The starting design is a 66-residue minibinder that lays its first helix across its target, a transcription regulator PadR N-terminal domain-containing protein. All structures and outcomes described here come from computation, and none has been measured.

Target sequence: MSKSDDKGYNTHPNGDSTDAQLVSHELQEFADLTAFQRDILQILSNEDDQEAYGLRTKRQLETLYGAEVNHGRLYPNLDQLVEEGLIAKSELDKRTNNYALTELAAELLDQRRAWERGEE

Starting design: GLSSAERLRLQREVYKRANRVMDRLKAGELSGEDAAAFKAMFKAIGRKATDEALQEFLAFAERLLQ

In silico complex, binder last:
Amino acid sequence: MSKSDDKGYNTHPNGDSTDAQLVSHELQEFADLTAFQRDILQILSNEDDQEAYGLRTKRQLETLYGAEVNHGRLYPNLDQLVEEGLIAKSELDKRTNNYALTELAAELLDQRRAWERGEE
Amino acid sequence: GLSSAERLRLQREVYKRANRVMDRLKAGELSGEDAAAFKAMFKAIGRKATDEALQEFLAFAERLLQ
């Protein structure tokens, strides 16, 4: 009976959980991505296994924009997302790069969708 | 155990190192034993990996990248 009654500065929880705070730094990093980079993450999140080859990602972006997305724009942005740890590159097959959403990136997208719908 | 946020951050670092080790694997820069070990351990670090498996992978990958 003493656990959650909280005291002092320790009046917690008030509805905003520690879990929300624990990802807030990464939410700022997510907000600092370009719209193109966020669209890449969204497209990957829509795939059944949250992964796709680069060519499929390109085609899905082109469908979204109704315009060509050239190789020289797409692949440096994929590489940057890999470097940031928001997608992971699978090269075990050796012929093409498969890109998968990391669990952090999936969580960030889920939080953004919940916020956009007012679901918090 | 790790908190949820600590686990997400650990997975992030694990995948960043895994990608760099994959680059070296493709360049032929790993011994056959290290290549086989990396491939096996990489398959074990999926969504259901324990925190300990992730930590073990991170230490292994960091040794390979030294």
């Amino acid at each position: 009976m003493s656990k959650s009654d909280d005291k002092g500065y320790n009046t917690h929880p008030n509805g905003d959980s520690t879990d929300a705070q624990l990802v807030s730094h990464e939410l700022q990093e997510f907000a600092d991505l370009t719209a193109f980079q966020r669209d890449i993450l969204q497209i990957l999140s829509n795939e059944d296994d949250q992964e796709a080859y680069g060519l499929r990602t390109k085609r899905q972006l082109e469908t979204l924009y109704g315009a060509e997305v050239n190789h020289g724009r797409l692949y440096p942005n994929l590489d940057q997302l890999v470097e940031e740890g928001l997608i992971a590159k699978s090269e075990l097959d050796k012929r093409t790069n498969n890109y998968a959403l990391t669990e952090l990136a999936a969580e960030l997208l889920d939080q953004r969708r919940a916020w956009e719908r007012g679901e918090e | 155990g790790l908190s949820s946020a600590e686990r997400l951050r650990l997975q992030r670092e694990v995948y960043k190192r895994a990608n760099r080790v994959m680059d070296r694997l493709k360049a032929g820069e790993l011994s056959g034993e290290d290549a086989a070990a990396f491939k096996a351990m990489f398959k074990a670090i999926g969504r259901k990996a324990t925190d300990e498996a992730l930590q073990e992978f991170l230490a292994f990958a960091e040794r390979l990248l030294q």

Along this helix, the binder's Leu8 rests against target Glu103, Leu104 and Glu107, while Arg9 and Arg12 form salt bridges with target Glu26 and Glu29, respectively. Farther on, binder Tyr15, Asn19 and Met22 meet target Ala88, Val82 and Lys89, in that order. The binder's second helix reaches target Leu92. Each mutant is made from, and compared with, the working design, meaning the best design up to that point.

The first mutant, Q11H, replaces a first-helix glutamine that lies against target Glu103 and hydrogen-bonds to it. Computed binding goes down sharply, and the binder can no longer be placed with confidence. Histidine is shorter and stiffer than glutamine, so its ring may fit this spot poorly. The change is dropped.

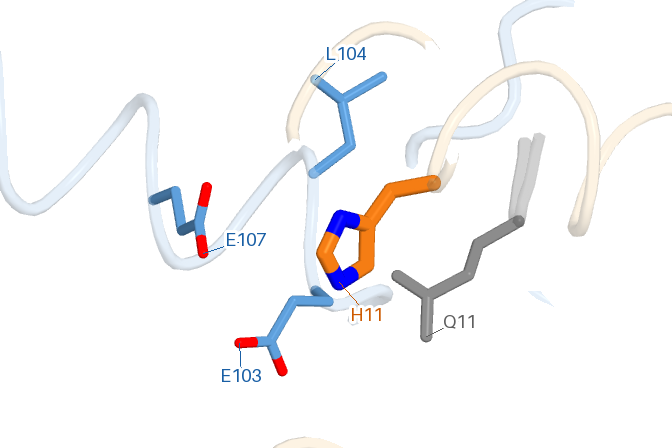
Q11H near target Glu103, Leu104 and Glu107, with the old side chain in gray, the new one in orange and target residues in blue. Dashes in these pictures mark polar contacts in a single prediction; the text counts only contacts that most of the models share.

In the binder's second helix, F42S removes an aromatic ring that rests on target Leu92. The modelled interface deteriorates. Serine makes no lasting contact with the target, probably because it is too small and polar to cover a leucine, and Phe42 stays.

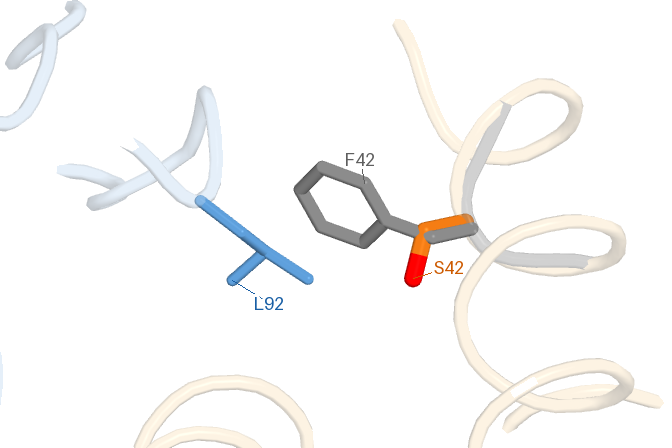
F42S beside target Leu92.

Q11M returns to the glutamine that hydrogen-bonds to target Glu103. Computed binding goes up, and this mutant becomes the working design. Met11 gives up the hydrogen bond but lies along target Glu103, Leu104 and Glu107, suggesting that a flexible nonpolar chain suits the leucine and the glutamates' carbon stems. The binder also shifts: its Leu8 leaves target Glu103 and gains Glu26 and Leu108, and its Arg12 takes over from Arg9 in the salt bridge to target Glu26.

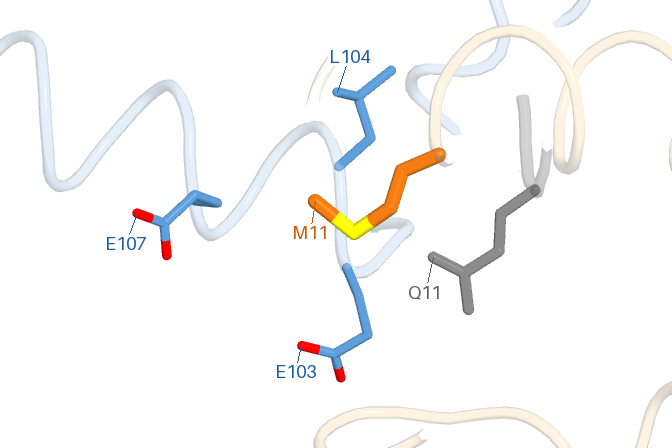
Q11M with target Glu103, Leu104 and Glu107.

E6Q neutralizes a glutamate near the start of the first helix that sits close to the like-charged target Asp19. Computed binding is essentially unchanged. Gln6 finds no stable partner, and elsewhere a salt bridge forms between binder Arg20 and target Glu83 while some packing is lost. Any repulsion from Glu6 seems to cost little, and the change is not kept.

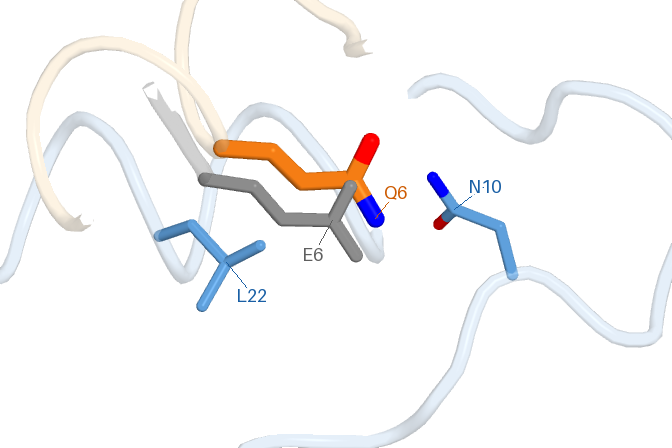
E6Q with target Asn10 and Leu22.

The next mutant combines L8H and R12K. Binder Leu8 sits against target Glu26, Glu107 and Leu108, while Arg12 pairs with target Glu26, hydrogen-bonds to the backbone of Glu84 and leans on Leu104. The modelled interface deteriorates severely, leaving no reliable placement, and both changes are discarded. Histidine brings polarity to a partly hydrophobic site, and lysine keeps the charge without arginine's broad hydrogen-bonding head. Either could be responsible.

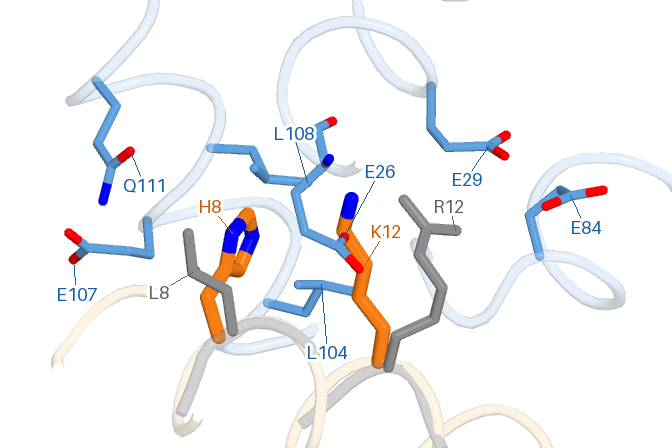
L8H and R12K, overlaid on the earlier design's pose, with target residues including Glu26, Glu84, Leu104 and Leu108.

M22Y changes a methionine late in the first helix that now touches Glu91 on a target strand. Computed binding holds level. Tyr22 spreads over target Lys89, Ser90 and Glu91 and hydrogen-bonds to the Glu91 backbone, but binder Lys26, Lys39 and Arg47 each lose contact with part of the target. The gains and losses may cancel, and the working design retains Met22.

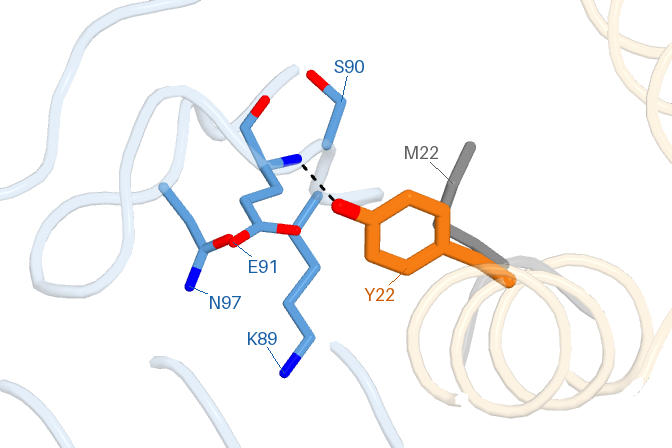
M22Y against target Lys89, Ser90, Glu91 and Asn97.

R9P and L25V are made together in the first helix, where Arg9 rests on target Leu22 and Leu25 only grazes target Glu91. Computed binding goes down steeply, so neither is kept. Pro9 touches target Glu26, Val25 has no persistent contact, and binder Arg12 loses its hydrogen bond to the backbone of target Glu84. Proline lacks the amide hydrogen that helical bonding uses and is a plausible culprit, although its effect cannot be separated from that of the valine.

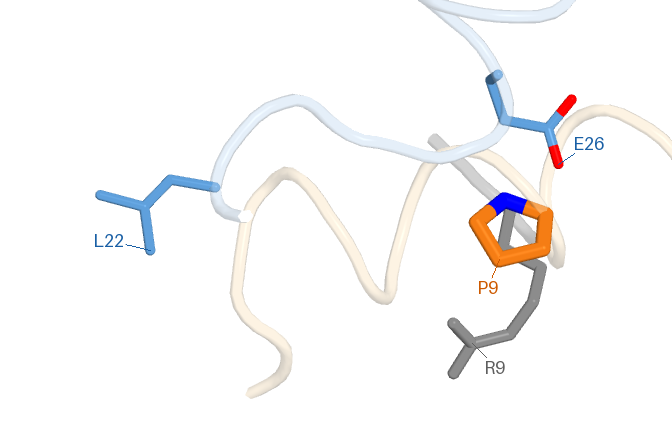
R9P with target Leu22 and Glu26.

A5Y puts a large ring in place of a small first-helix alanine that nestles against target Leu22 and Val23. The modelled interface deteriorates, and the change is set aside. Tyr5 reaches target Leu22 and Glu26 but not Val23, while binder Leu8 loses target Leu108 and Met11 loses target Glu107. The added bulk may keep this end of the helix from settling closely.

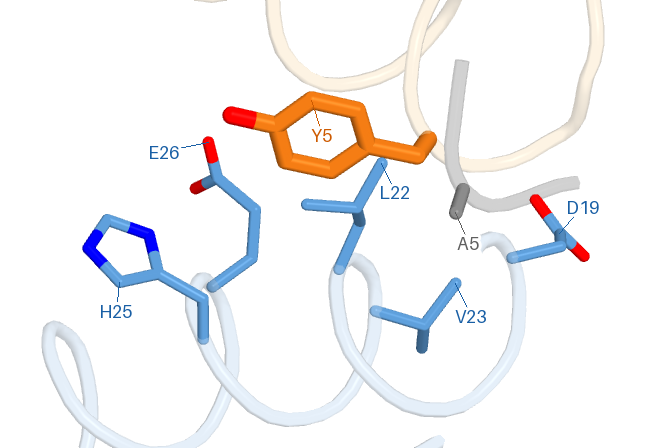
A5Y among target Asp19, Leu22, Val23, His25 and Glu26.

L8I swaps the leucine that contacts target Glu26, Glu107 and Leu108 for its isomer. Computed binding goes down by a wide margin, with no dependable binding arrangement, and Leu8 is retained. Isoleucine is similarly hydrophobic but branches next to the backbone, so shape or its weaker preference for helices is the likely cause.

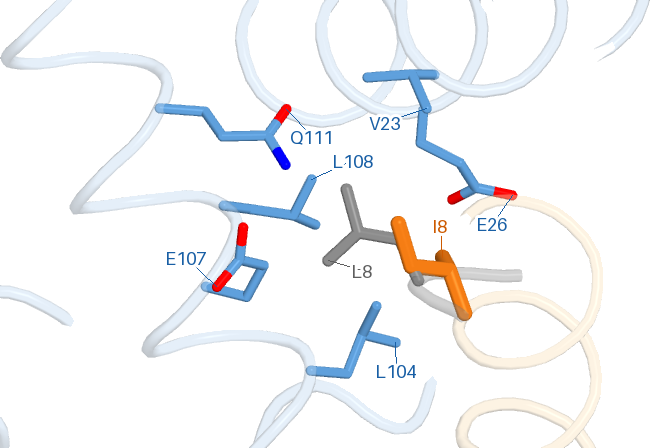
L8I with target residues including Glu26, Leu104, Glu107 and Leu108.

L8V places a shorter side chain at the same site, facing target Glu26, Glu107 and Leu108. The modelled interface again deteriorates greatly, and the binder's position is uncertain. Valine shares isoleucine's early branch and has less reach, which supports the inference that this site needs leucine's particular shape. The working design stays as it is.

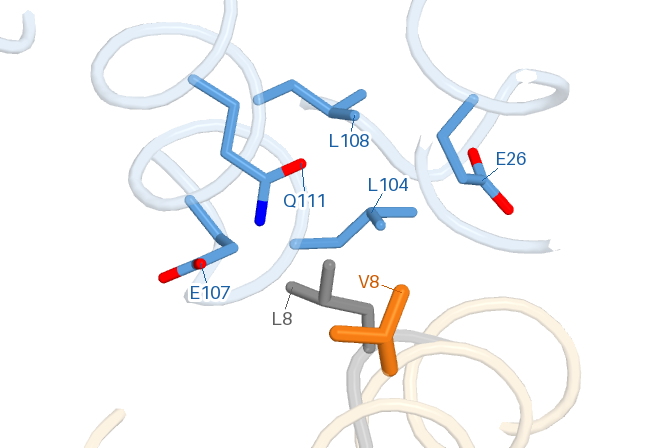
L8V with target Glu26, Leu104, Glu107, Leu108 and Gln111.

A5G is next paired with M22Y, altering the alanine against target Leu22 and Val23 and the methionine against target Glu91. The modelled interface improves, and both changes enter the working design. The backbone of Gly5 hydrogen-bonds to target Asp19, as does binder Ser3, while Tyr22 lies on target Lys89 and Ser90 and bonds to the Glu91 backbone. Some contacts lapse, including binder Leu8 with target Leu108. Removing the methyl group may let the start of the helix approach the aspartate. Because M22Y alone makes no clear difference, A5G appears to matter, though it may need the tyrosine as well.

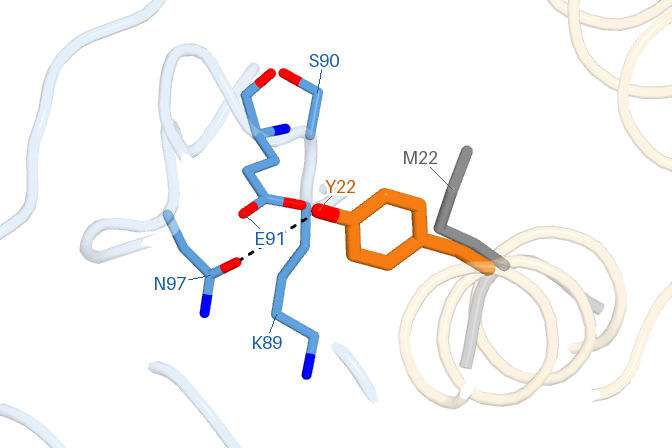
M22Y, from the mutant that also carries A5G, with target Lys89, Ser90, Glu91 and Asn97.

R7E reverses the charge of a first-helix arginine paired with target Glu103, and the accompanying Y22F strips the hydroxyl from the tyrosine that meets target Lys89, Ser90 and Glu91. Computed binding goes down, and neither change is adopted. Glu7 has no regular partner, Phe22 keeps only target Ser90, and binder Ser3 moves from target Asp19 to Glu107. The lost salt bridge and the lost hydrogen bond to the Glu91 backbone could each contribute.

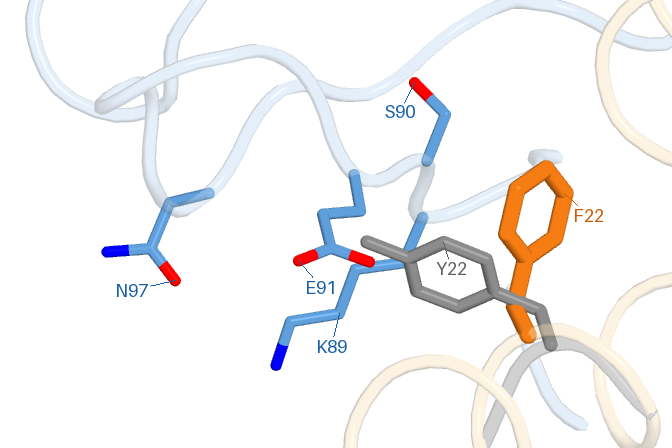
Y22F with target Lys89, Ser90, Glu91 and Asn97.

Another double mutant carries N19L and F42V. Binder Asn19 touches target Val82 and hydrogen-bonds to the backbone at Val82, Ile87 and Lys89, whereas Phe42 now only brushes target Ala88. The modelled interface deteriorates drastically, no trustworthy placement emerges, and the pair is rejected. Leucine's side chain cannot supply those hydrogen bonds, which is a likely explanation, but shrinking Phe42 may also disturb the binder's own packing.

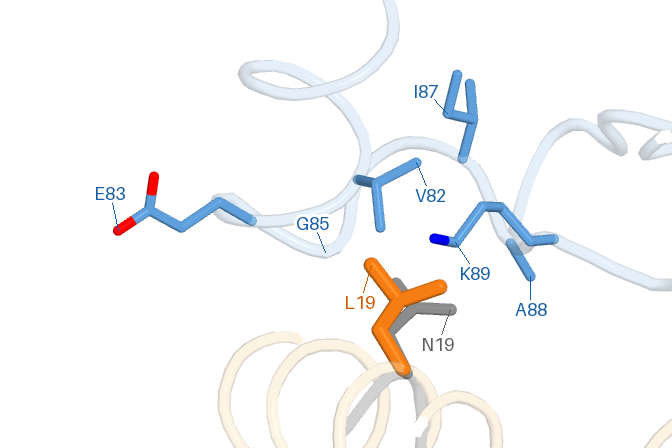
N19L, overlaid on the earlier design's pose, with target residues including Val82, Ile87 and Lys89.

Y15F removes the hydroxyl from a tyrosine in the middle of the first helix that lies on target Gly85 and Thr102. Computed binding goes up, and the change is carried forward. Phe15 keeps those contacts and adds target Glu103, while the backbones of binder Ser4 and Ala49 gain hydrogen bonds to target Asp19 and Glu103, respectively. The hydroxyl has no evident partner on the target, so the plain ring may seat more comfortably.

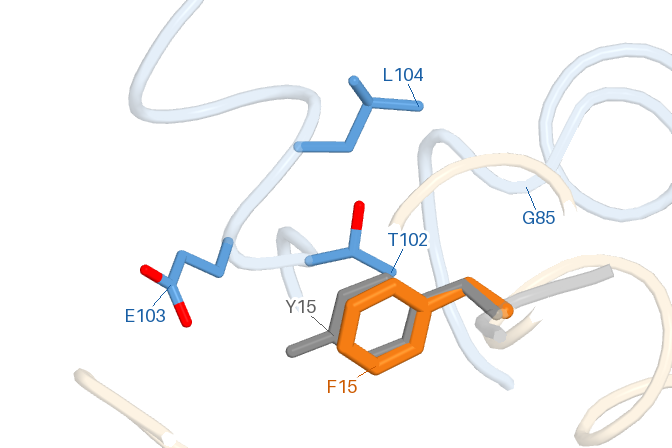
Y15F with target Gly85, Thr102, Glu103 and Leu104.

K39R and F42W both lie in the second helix, where Lys39 has no consistent target contact and Phe42 skims target Ala88. The modelled interface is about as good as before. Trp42 settles against target Ala88 and binder Phe15 gains target Leu104, but Arg39 remains unengaged. Extra bulk at this edge seems to add little, and the changes are left out.

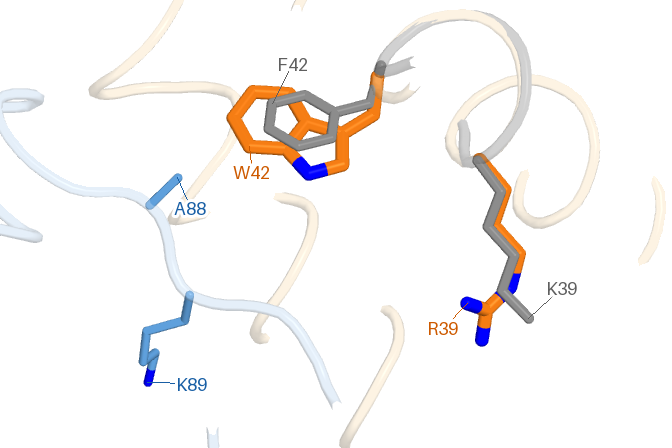
K39R and F42W with target Ala88 and Lys89.

S4L is combined with E6Q at the start of the first helix. The backbone of binder Ser4 hydrogen-bonds to target Asp19, and Glu6 lies at the fringe of target Asp19 and Leu22. Computed binding shows no clear change, so the working design stands. Leu4 exchanges the hydrogen bond for contact with target Val23, possibly an even trade, while Gln6 stays peripheral.

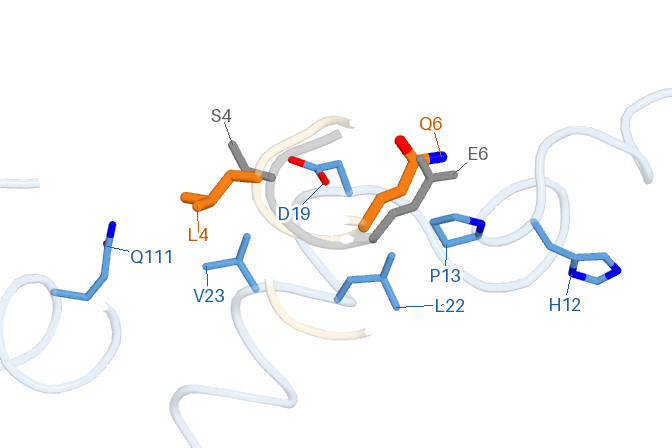
S4L and E6Q with target residues including Asp19, Leu22 and Val23.

M11H replaces the binder methionine that lies against target Glu103 and Leu104. Computed binding goes down heavily, and the binder again lacks a convincing placement. As with Q11H, a short, rigid ring appears unsuited to a site that accepts the flexible chains of glutamine and methionine. Met11 is kept.

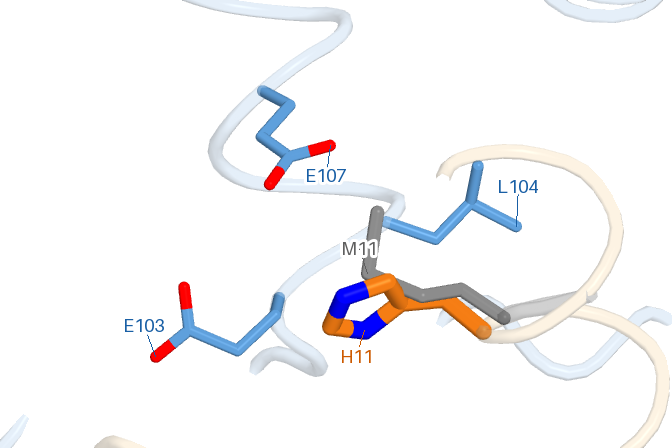
M11H with target Glu103, Leu104 and Glu107.

The best design overall carries A5G, Q11M, Y15F and M22Y. Its modelled interface is confidently placed and greatly improved over the start.

Final design: GLSSGERLRLMREVFKRANRVYDRLKAGELSGEDAAAFKAMFKAIGRKATDEALQEFLAFAERLLQ

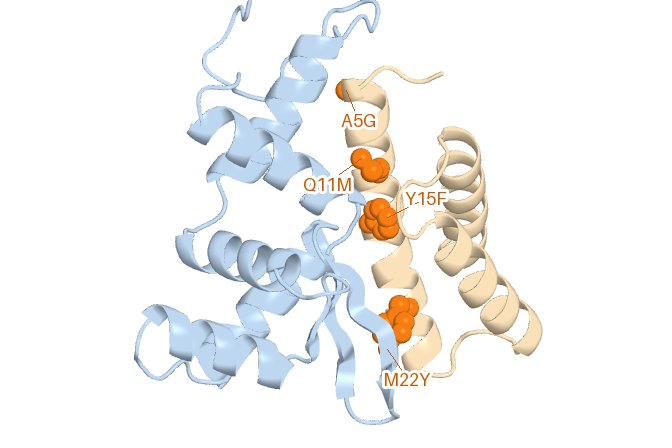
The final complex, with the target in pale blue, the binder in pale orange and side chains that differ from the start as orange spheres.

For this target, the predictions favor a helix with a nonpolar center and polar contacts around it. Binder position 8 needs leucine, which fits among target Val23, Glu26, Leu104, Glu107 and Leu108. Position 11 does best with flexible, nonpolar methionine against target Glu103 and Leu104, and position 15 with phenylalanine over target Gly85, Thr102 and Glu103. Glycine at position 5 and tyrosine at position 22 are favored as a pair, bonding to target Asp19 and the Glu91 backbone at opposite ends of the helix.

The modelled polar contacts also argue for keeping binder Arg7 opposite target Glu103, Arg12 between target Glu26 and Glu84, and Asn19 against the backbone of target Val82 and Ile87, although these positions are tested only in double mutants. Binder positions 4, 6 and 39 appear tolerant of the changes tried, and position 42 accepts either phenylalanine or tryptophan. The predictions disfavor isoleucine or valine at position 8, histidine at 11, a bulky ring at 5 and, at least in the starting design, serine at 42. With less certainty, they also disfavor proline within the binding helix.